# Side-chain swaps in a nanobody against a DUF4326 domain-containing protein

Target, a DUF4326 domain-containing protein: MTKPARLQLSRAKGFNLQQTSKATNGLSAVNVARPSRFGNPVTKQDFVDLQEIFAEAGLKPIEGTWQEHAVRCFDAWIGGDIDEMGAPPTADEIQRDLQGKNLACWCKPGDPCHADVLLFIANHSSEAKP

Starting nanobody, numbered sequentially like the target: QVQLVQSGGGLVQAGGSLRLSCAASVRLSISAPLGWYRQAPGKQRELVADIITGTFTYYADSGKGRFTISRDNAKNTVYLQMNRLKPEDTAVYYCHAEIFDINGEEAWGQGTQVTVSS

Every structure and effect on binding described here came from a prediction model, and none was measured.

## 1. Gly54Glu

Given Gly54Glu in CDR2, the binder was predicted to bind better than the starting design. Glycine had made no steady contact, whereas glutamate just reached target Arg72. The contact was marginal, but an acid beside that arginine plausibly added some attraction. This mutant became the reference, the design to beat.

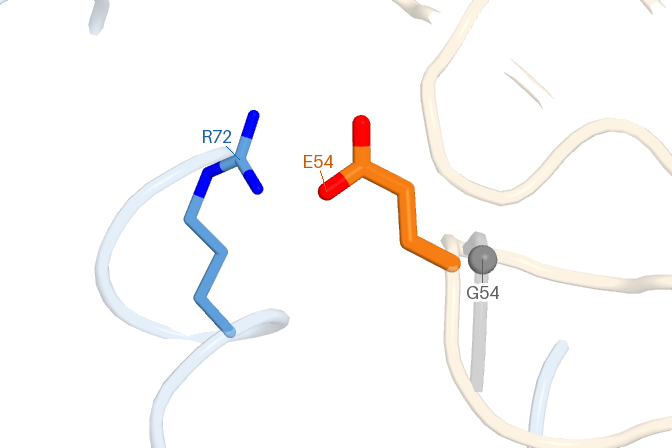
Gly54Glu beside target Arg72, with the old side chain in gray, the new one in orange and target residues in blue. In every panel, a dashed line is a polar contact in that particular model; only those that persist from model to model count as bonds in the text.

## 2. Phe100Tyr

With Phe100Tyr in CDR3, predicted binding held steady. The reference's phenylalanine had no consistent partner, while tyrosine lay against target Asp116 and made a backbone hydrogen bond to Gly110. Phenylalanine had made those same contacts in the starting design, so they probably owed little to the hydroxyl. The reference stayed.

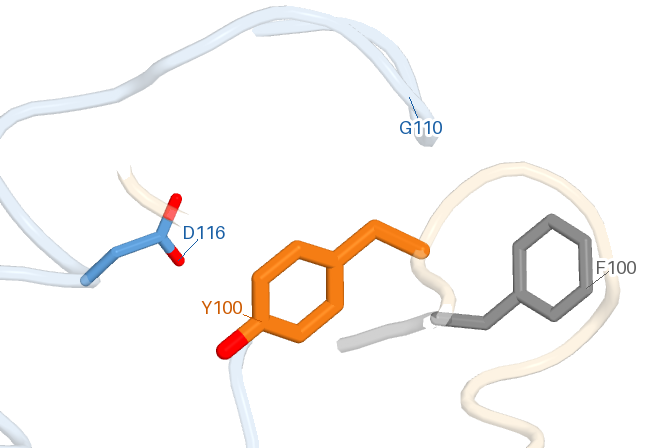
Phe100Tyr with target Gly110 and Asp116.

## 3. Thr53Gly

Thr53Gly, in CDR2, was a large step back in the model. Threonine had rested on the target's helical Asp75 and hydrogen-bonded to it, and the mutant could not be placed with confidence. Glycine removes the hydroxyl and loosens the backbone, and either could have unsettled the loop. Thr53 was kept.

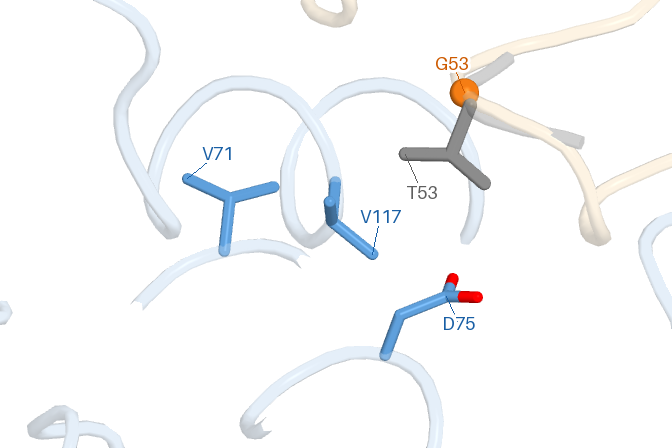
Thr53Gly laid onto the earlier design's pose, with target Val71, Asp75 and Val117.

## 4. Asp50Leu

On this prediction, Asp50Leu in CDR2 made binding much weaker. Both side chains lay against target Phe120 and His124, but only aspartate hydrogen-bonded to the histidine. Leucine is similar in size, which suggested that the polar bond mattered more than filling the space. The swap was dropped.

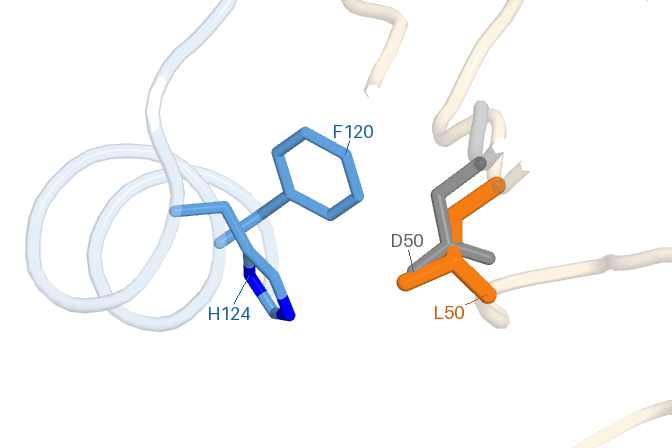
Asp50Leu with target Phe120 and His124.

## 5. Phe56Lys

Carrying Phe56Lys in CDR2, the binder was expected to bind much like the reference. The ring had spread across target Asp75, Ile78, Val117, Phe120, Ile121 and Lys129. Lysine kept the Phe120 contact and engaged Asp75 through a salt bridge and a hydrogen bond to its backbone. Polar gains may have offset lost packing, and the reference was unchanged.

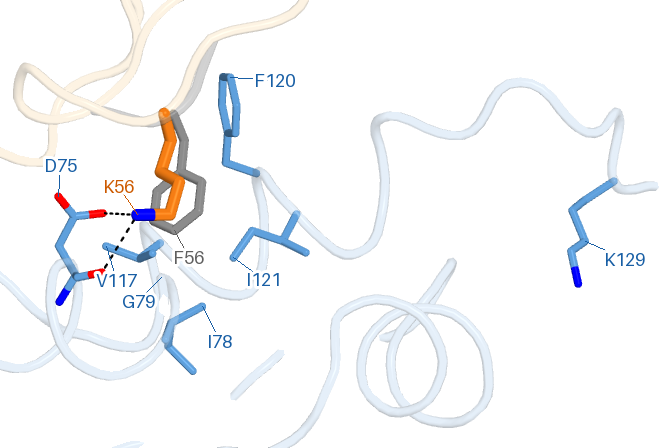
Phe56Lys among target Asp75, Ile78, Val117, Phe120, Ile121 and Lys129.

## 6. Tyr58Arg

Given Tyr58Arg in CDR2, the binder looked likely to bind far worse. Tyrosine had lain against target His124 and Glu127. Arginine touched Phe120 and His124 and bonded to the histidine's backbone, but did not pair with Glu127. An aromatic ring may suit this spot better, though the contacts hardly explained so large a loss. Tyr58 stayed.

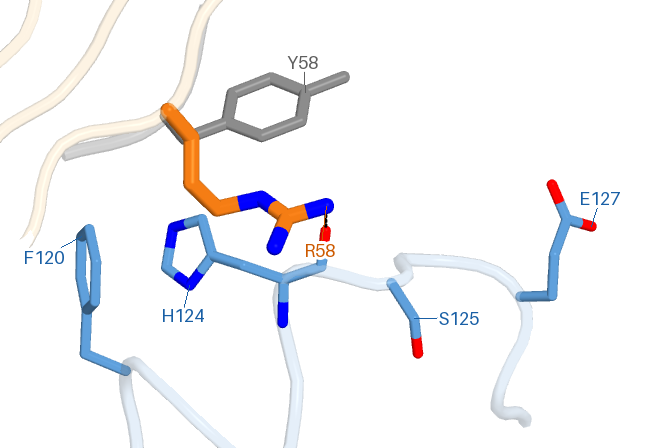
Tyr58Arg with target Phe120, His124 and Glu127.

## 7. Ile30Lys

With Ile30Lys in CDR1, predicted binding deteriorated sharply. Isoleucine had nestled against target Pro112 and the helix bearing Glu68, Val71 and Arg72. The mutant had no reliable pose, but a charge next to valine, proline and arginine was probably a poor substitute for a branched hydrocarbon. It was not carried forward.

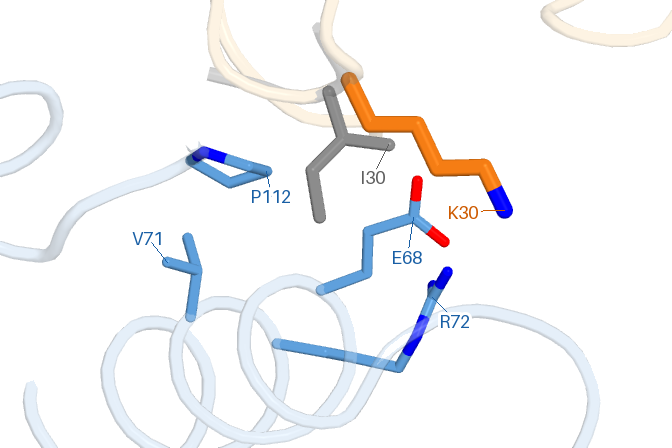
Ile30Lys with target Glu68, Val71, Arg72 and Pro112.

## 8. Ser31Lys

Ser31Lys, also in CDR1, was a severe computed regression. Serine had hydrogen-bonded to target Asp116 and the backbone of Cys113, and with lysine the model found no convincing placement. Although Asp116 offered an opposite charge, the site probably had room only for a short side chain. Ser31 was retained.

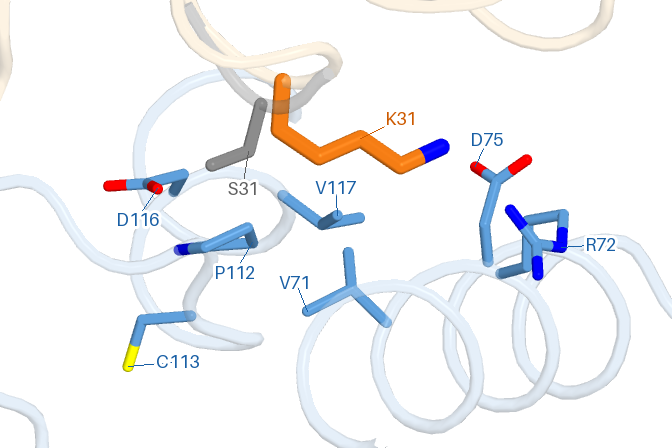
Ser31Lys with target Pro112, Cys113, Asp116 and their neighbors.

## 9. Phe100Tyr and Asp101Glu

On this prediction, Phe100Tyr and Asp101Glu together made binding stronger. Asp101 had only grazed target Pro109. The longer glutamate lay against Pro109 and Arg6, formed a salt bridge with the arginine and bonded to the backbone of Gly110. Tyr100, replacing a ring with no steady partner, made a backbone hydrogen bond to the target's strand at Arg6, touched Asp116 and Leu119, and bonded to the backbone of Phe120. Binder Ile102 also reached target Thr24.

Tyrosine alone had made no difference, so glutamate seemed necessary, but it was never tested without tyrosine. Both entered the new reference.

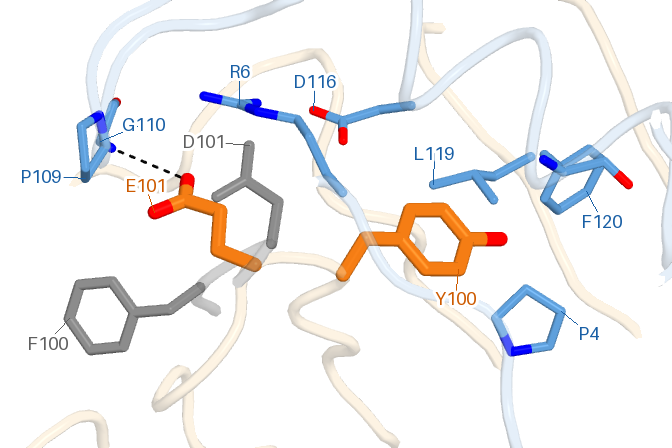
Phe100Tyr and Asp101Glu, with the old binder laid onto the new pose, near target Arg6, Pro109, Gly110, Asp116, Leu119 and Phe120.

## 10. Tyr100Trp

Carrying Tyr100Trp, the binder was modelled as binding worse than the reference. Tryptophan merely brushed target Gly110, giving up tyrosine's contacts with Arg6, Asp116, Leu119 and Phe120. Binder Glu101 also lost its bond to Gly110. The larger ring, lacking the hydroxyl, apparently could not sit the same way, and Tyr100 stayed.

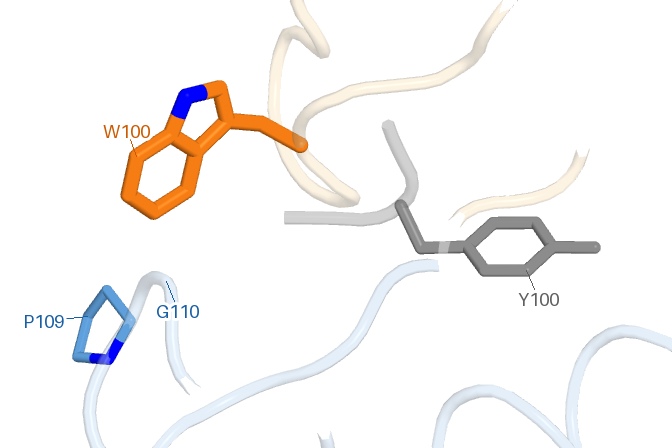
Tyr100Trp, with the old binder laid onto the new pose, near target Pro109 and Gly110.

## 11. Phe56Ile

Given Phe56Ile, the binder was predicted to bind better. Isoleucine kept the ring's contacts with target Asp75, Phe120 and Ile121 while giving up Ile78 and Val117, so broader contact was not the explanation. A compact hydrophobe may have fitted more comfortably than the ring, and without the burden of lysine's charge. This mutant became the reference.

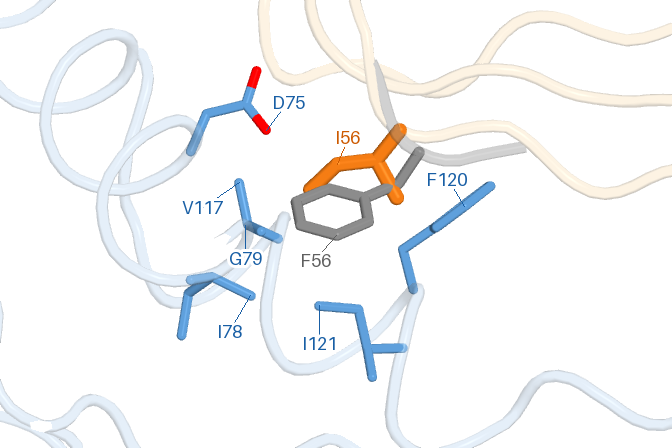
Phe56Ile among target Asp75, Ile78, Val117, Phe120 and Ile121.

## 12. Ile51Ser

With Ile51Ser in CDR2, computed binding fell steeply. Either residue only skimmed target Phe120, although binder Tyr100 lost its bond to that residue's backbone. This isoleucine usually points into a nanobody's core, so the damage may have come from weaker support for the loop. The swap was rejected.

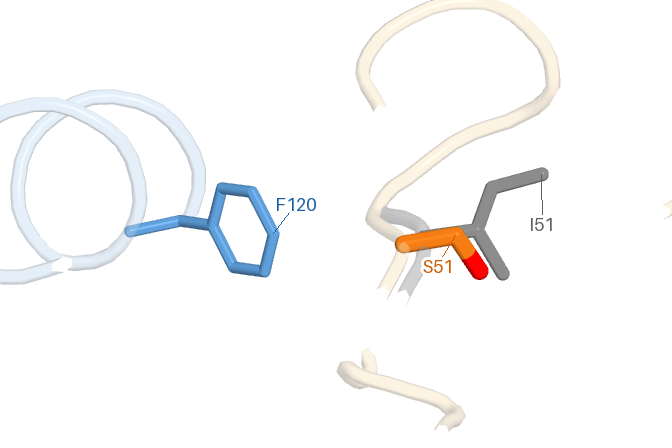
Ile51Ser near target Phe120.

## 13. Pro33Leu

Pro33Leu, in CDR1, was a predicted step down from the reference. Leucine still rested on target Phe120, as proline had, but other contacts slipped: binder Ile52 left target Val117, and Tyr100 lost its bond to Phe120. Proline's small, rigid ring perhaps let its neighbors settle closer. Pro33 was kept.

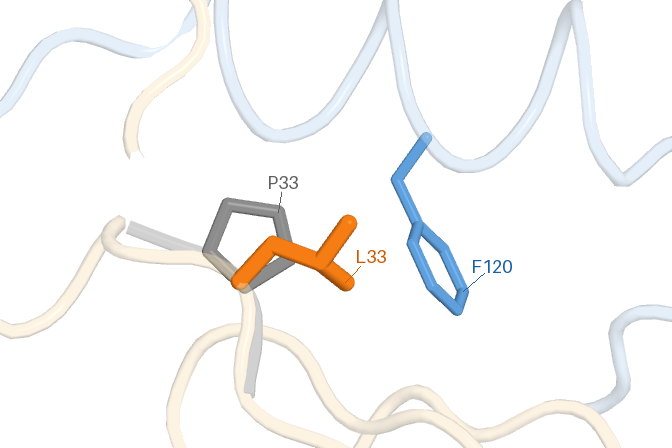
Pro33Leu against target Phe120.

## 14. Glu54Gly and Ile56Phe

On this prediction, Glu54Gly with Ile56Phe made binding much weaker. By now Glu54 formed a salt bridge with target Arg72, which glycine abolished. Phenylalanine added target Ile78 to isoleucine's contacts, and binder Thr55 leaned onto target Asp75, without making up the loss. Each swap undid an earlier gain, so both probably contributed. The reference stood.

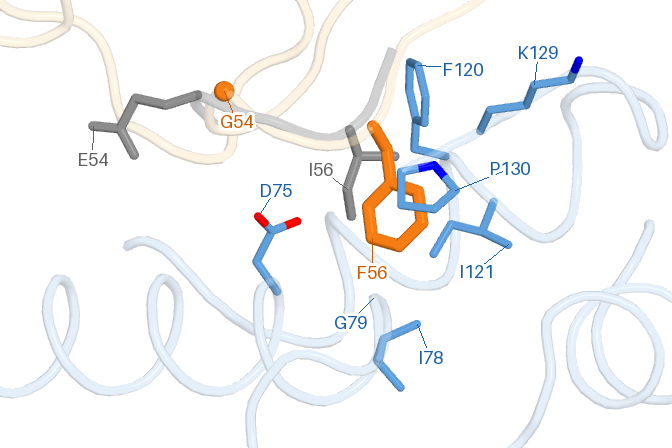
Ile56Phe and Glu54Gly, with target Asp75, Ile78, Phe120 and Ile121 among the residues drawn.

## 15. Thr55Ser and Ile56Phe

Carrying Thr55Ser and Ile56Phe in CDR2, the binder was expected to bind worse. Serine preserved threonine's hydrogen bond to target Asp75, and phenylalanine reached Ile78 and Val117 again. However, binder Glu54 lost its bridge to target Arg72, and Tyr100 its bond to Phe120. The result matched the earlier preference for isoleucine, though this pair alone could not assign the blame. Neither swap was kept.

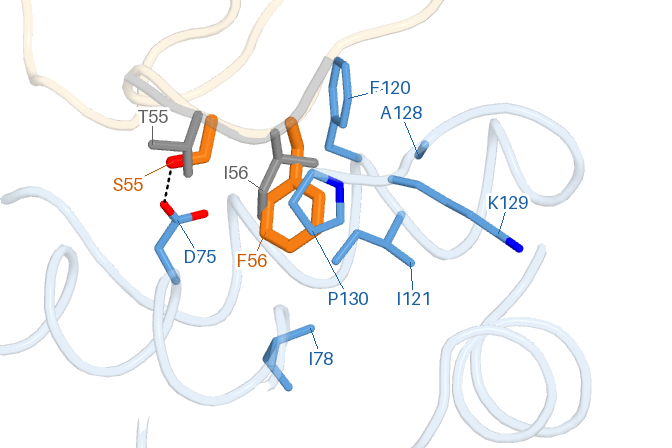
Ile56Phe and Thr55Ser near target Asp75, Ile78, Phe120 and Ile121.

## 16. Thr55Ser

Given Thr55Ser alone, the binder looked likely to bind no differently. Both residues hydrogen-bonded to target Asp75, so the methyl group seemed dispensable. That pointed to phenylalanine as the main liability in the previous mutant. The reference kept its threonine.

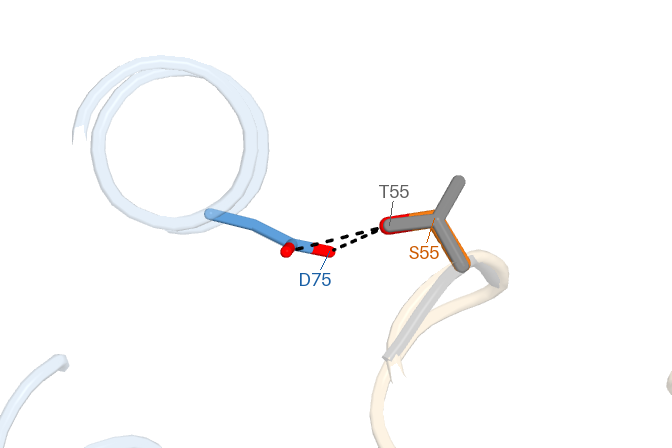
Thr55Ser with target Asp75.

## 17. Thr55Ser and Glu101Pro

With Thr55Ser and Glu101Pro, predicted binding deteriorated badly. Ser55 still bonded to target Asp75. Proline, however, only grazed target Ala5, Arg6 and Asp116, losing glutamate's salt bridge to Arg6 and its contacts with Pro109 and Gly110. Binder Tyr100 also lost its backbone bond to Arg6. Since Thr55Ser alone had been neutral, proline was the likely cause, removing the charge and constraining CDR3. The pair was discarded.

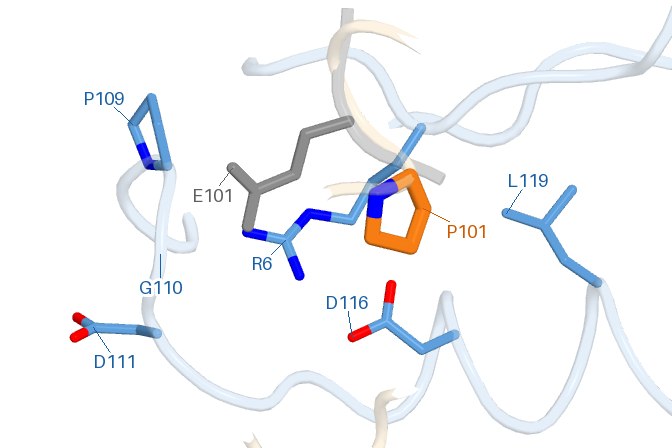
Glu101Pro with target Arg6, Pro109, Gly110 and Asp116.

## What the predictions favored

The best design was mutant 11, carrying Gly54Glu, Phe56Ile, Phe100Tyr and Asp101Glu. It had a confidently modelled interface and was predicted to bind far better than the starting nanobody.

Final sequence: QVQLVQSGGGLVQAGGSLRLSCAASVRLSISAPLGWYRQAPGKQRELVADIITETITYYADSGKGRFTISRDNAKNTVYLQMNRLKPEDTAVYYCHAEIYEINGEEAWGQGTQVTVSS

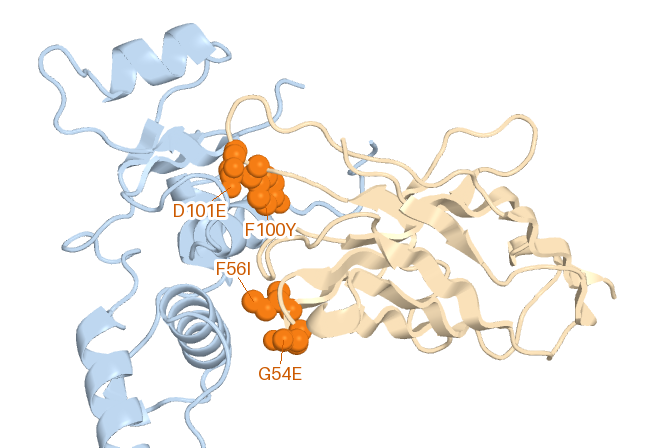
The final complex, with the target in pale blue, the binder in pale orange and side chains that differ from the start as orange spheres.

The predictions favored a binder that covered the target's helical surface around Val71 and Phe120 with modest hydrophobic side chains: Ile30, Pro33 and Ile56, alongside the untested Ile52. Binder Ile51 probably supported these from behind. Short polar residues supplied the hydrogen bonds, with Ser31 facing target Cys113 and Asp116, Asp50 facing His124, and Thr53 and either threonine or serine at 55 facing Asp75.

Glutamates at binder positions 54 and 101 suited target Arg72 and Arg6. Tyrosine was favored at 58, against target His124, and at 100, where it accompanied Glu101 and reached target Leu119 and Phe120.

The model disfavored long basic side chains at binder positions 30, 31 and 58, although lysine at 56 matched phenylalanine. It also argued against extra bulk at 33, tryptophan at 100, phenylalanine in place of Ile56, serine at 51, proline at 101, and removing the hydrogen-bonding groups at 50 and 53.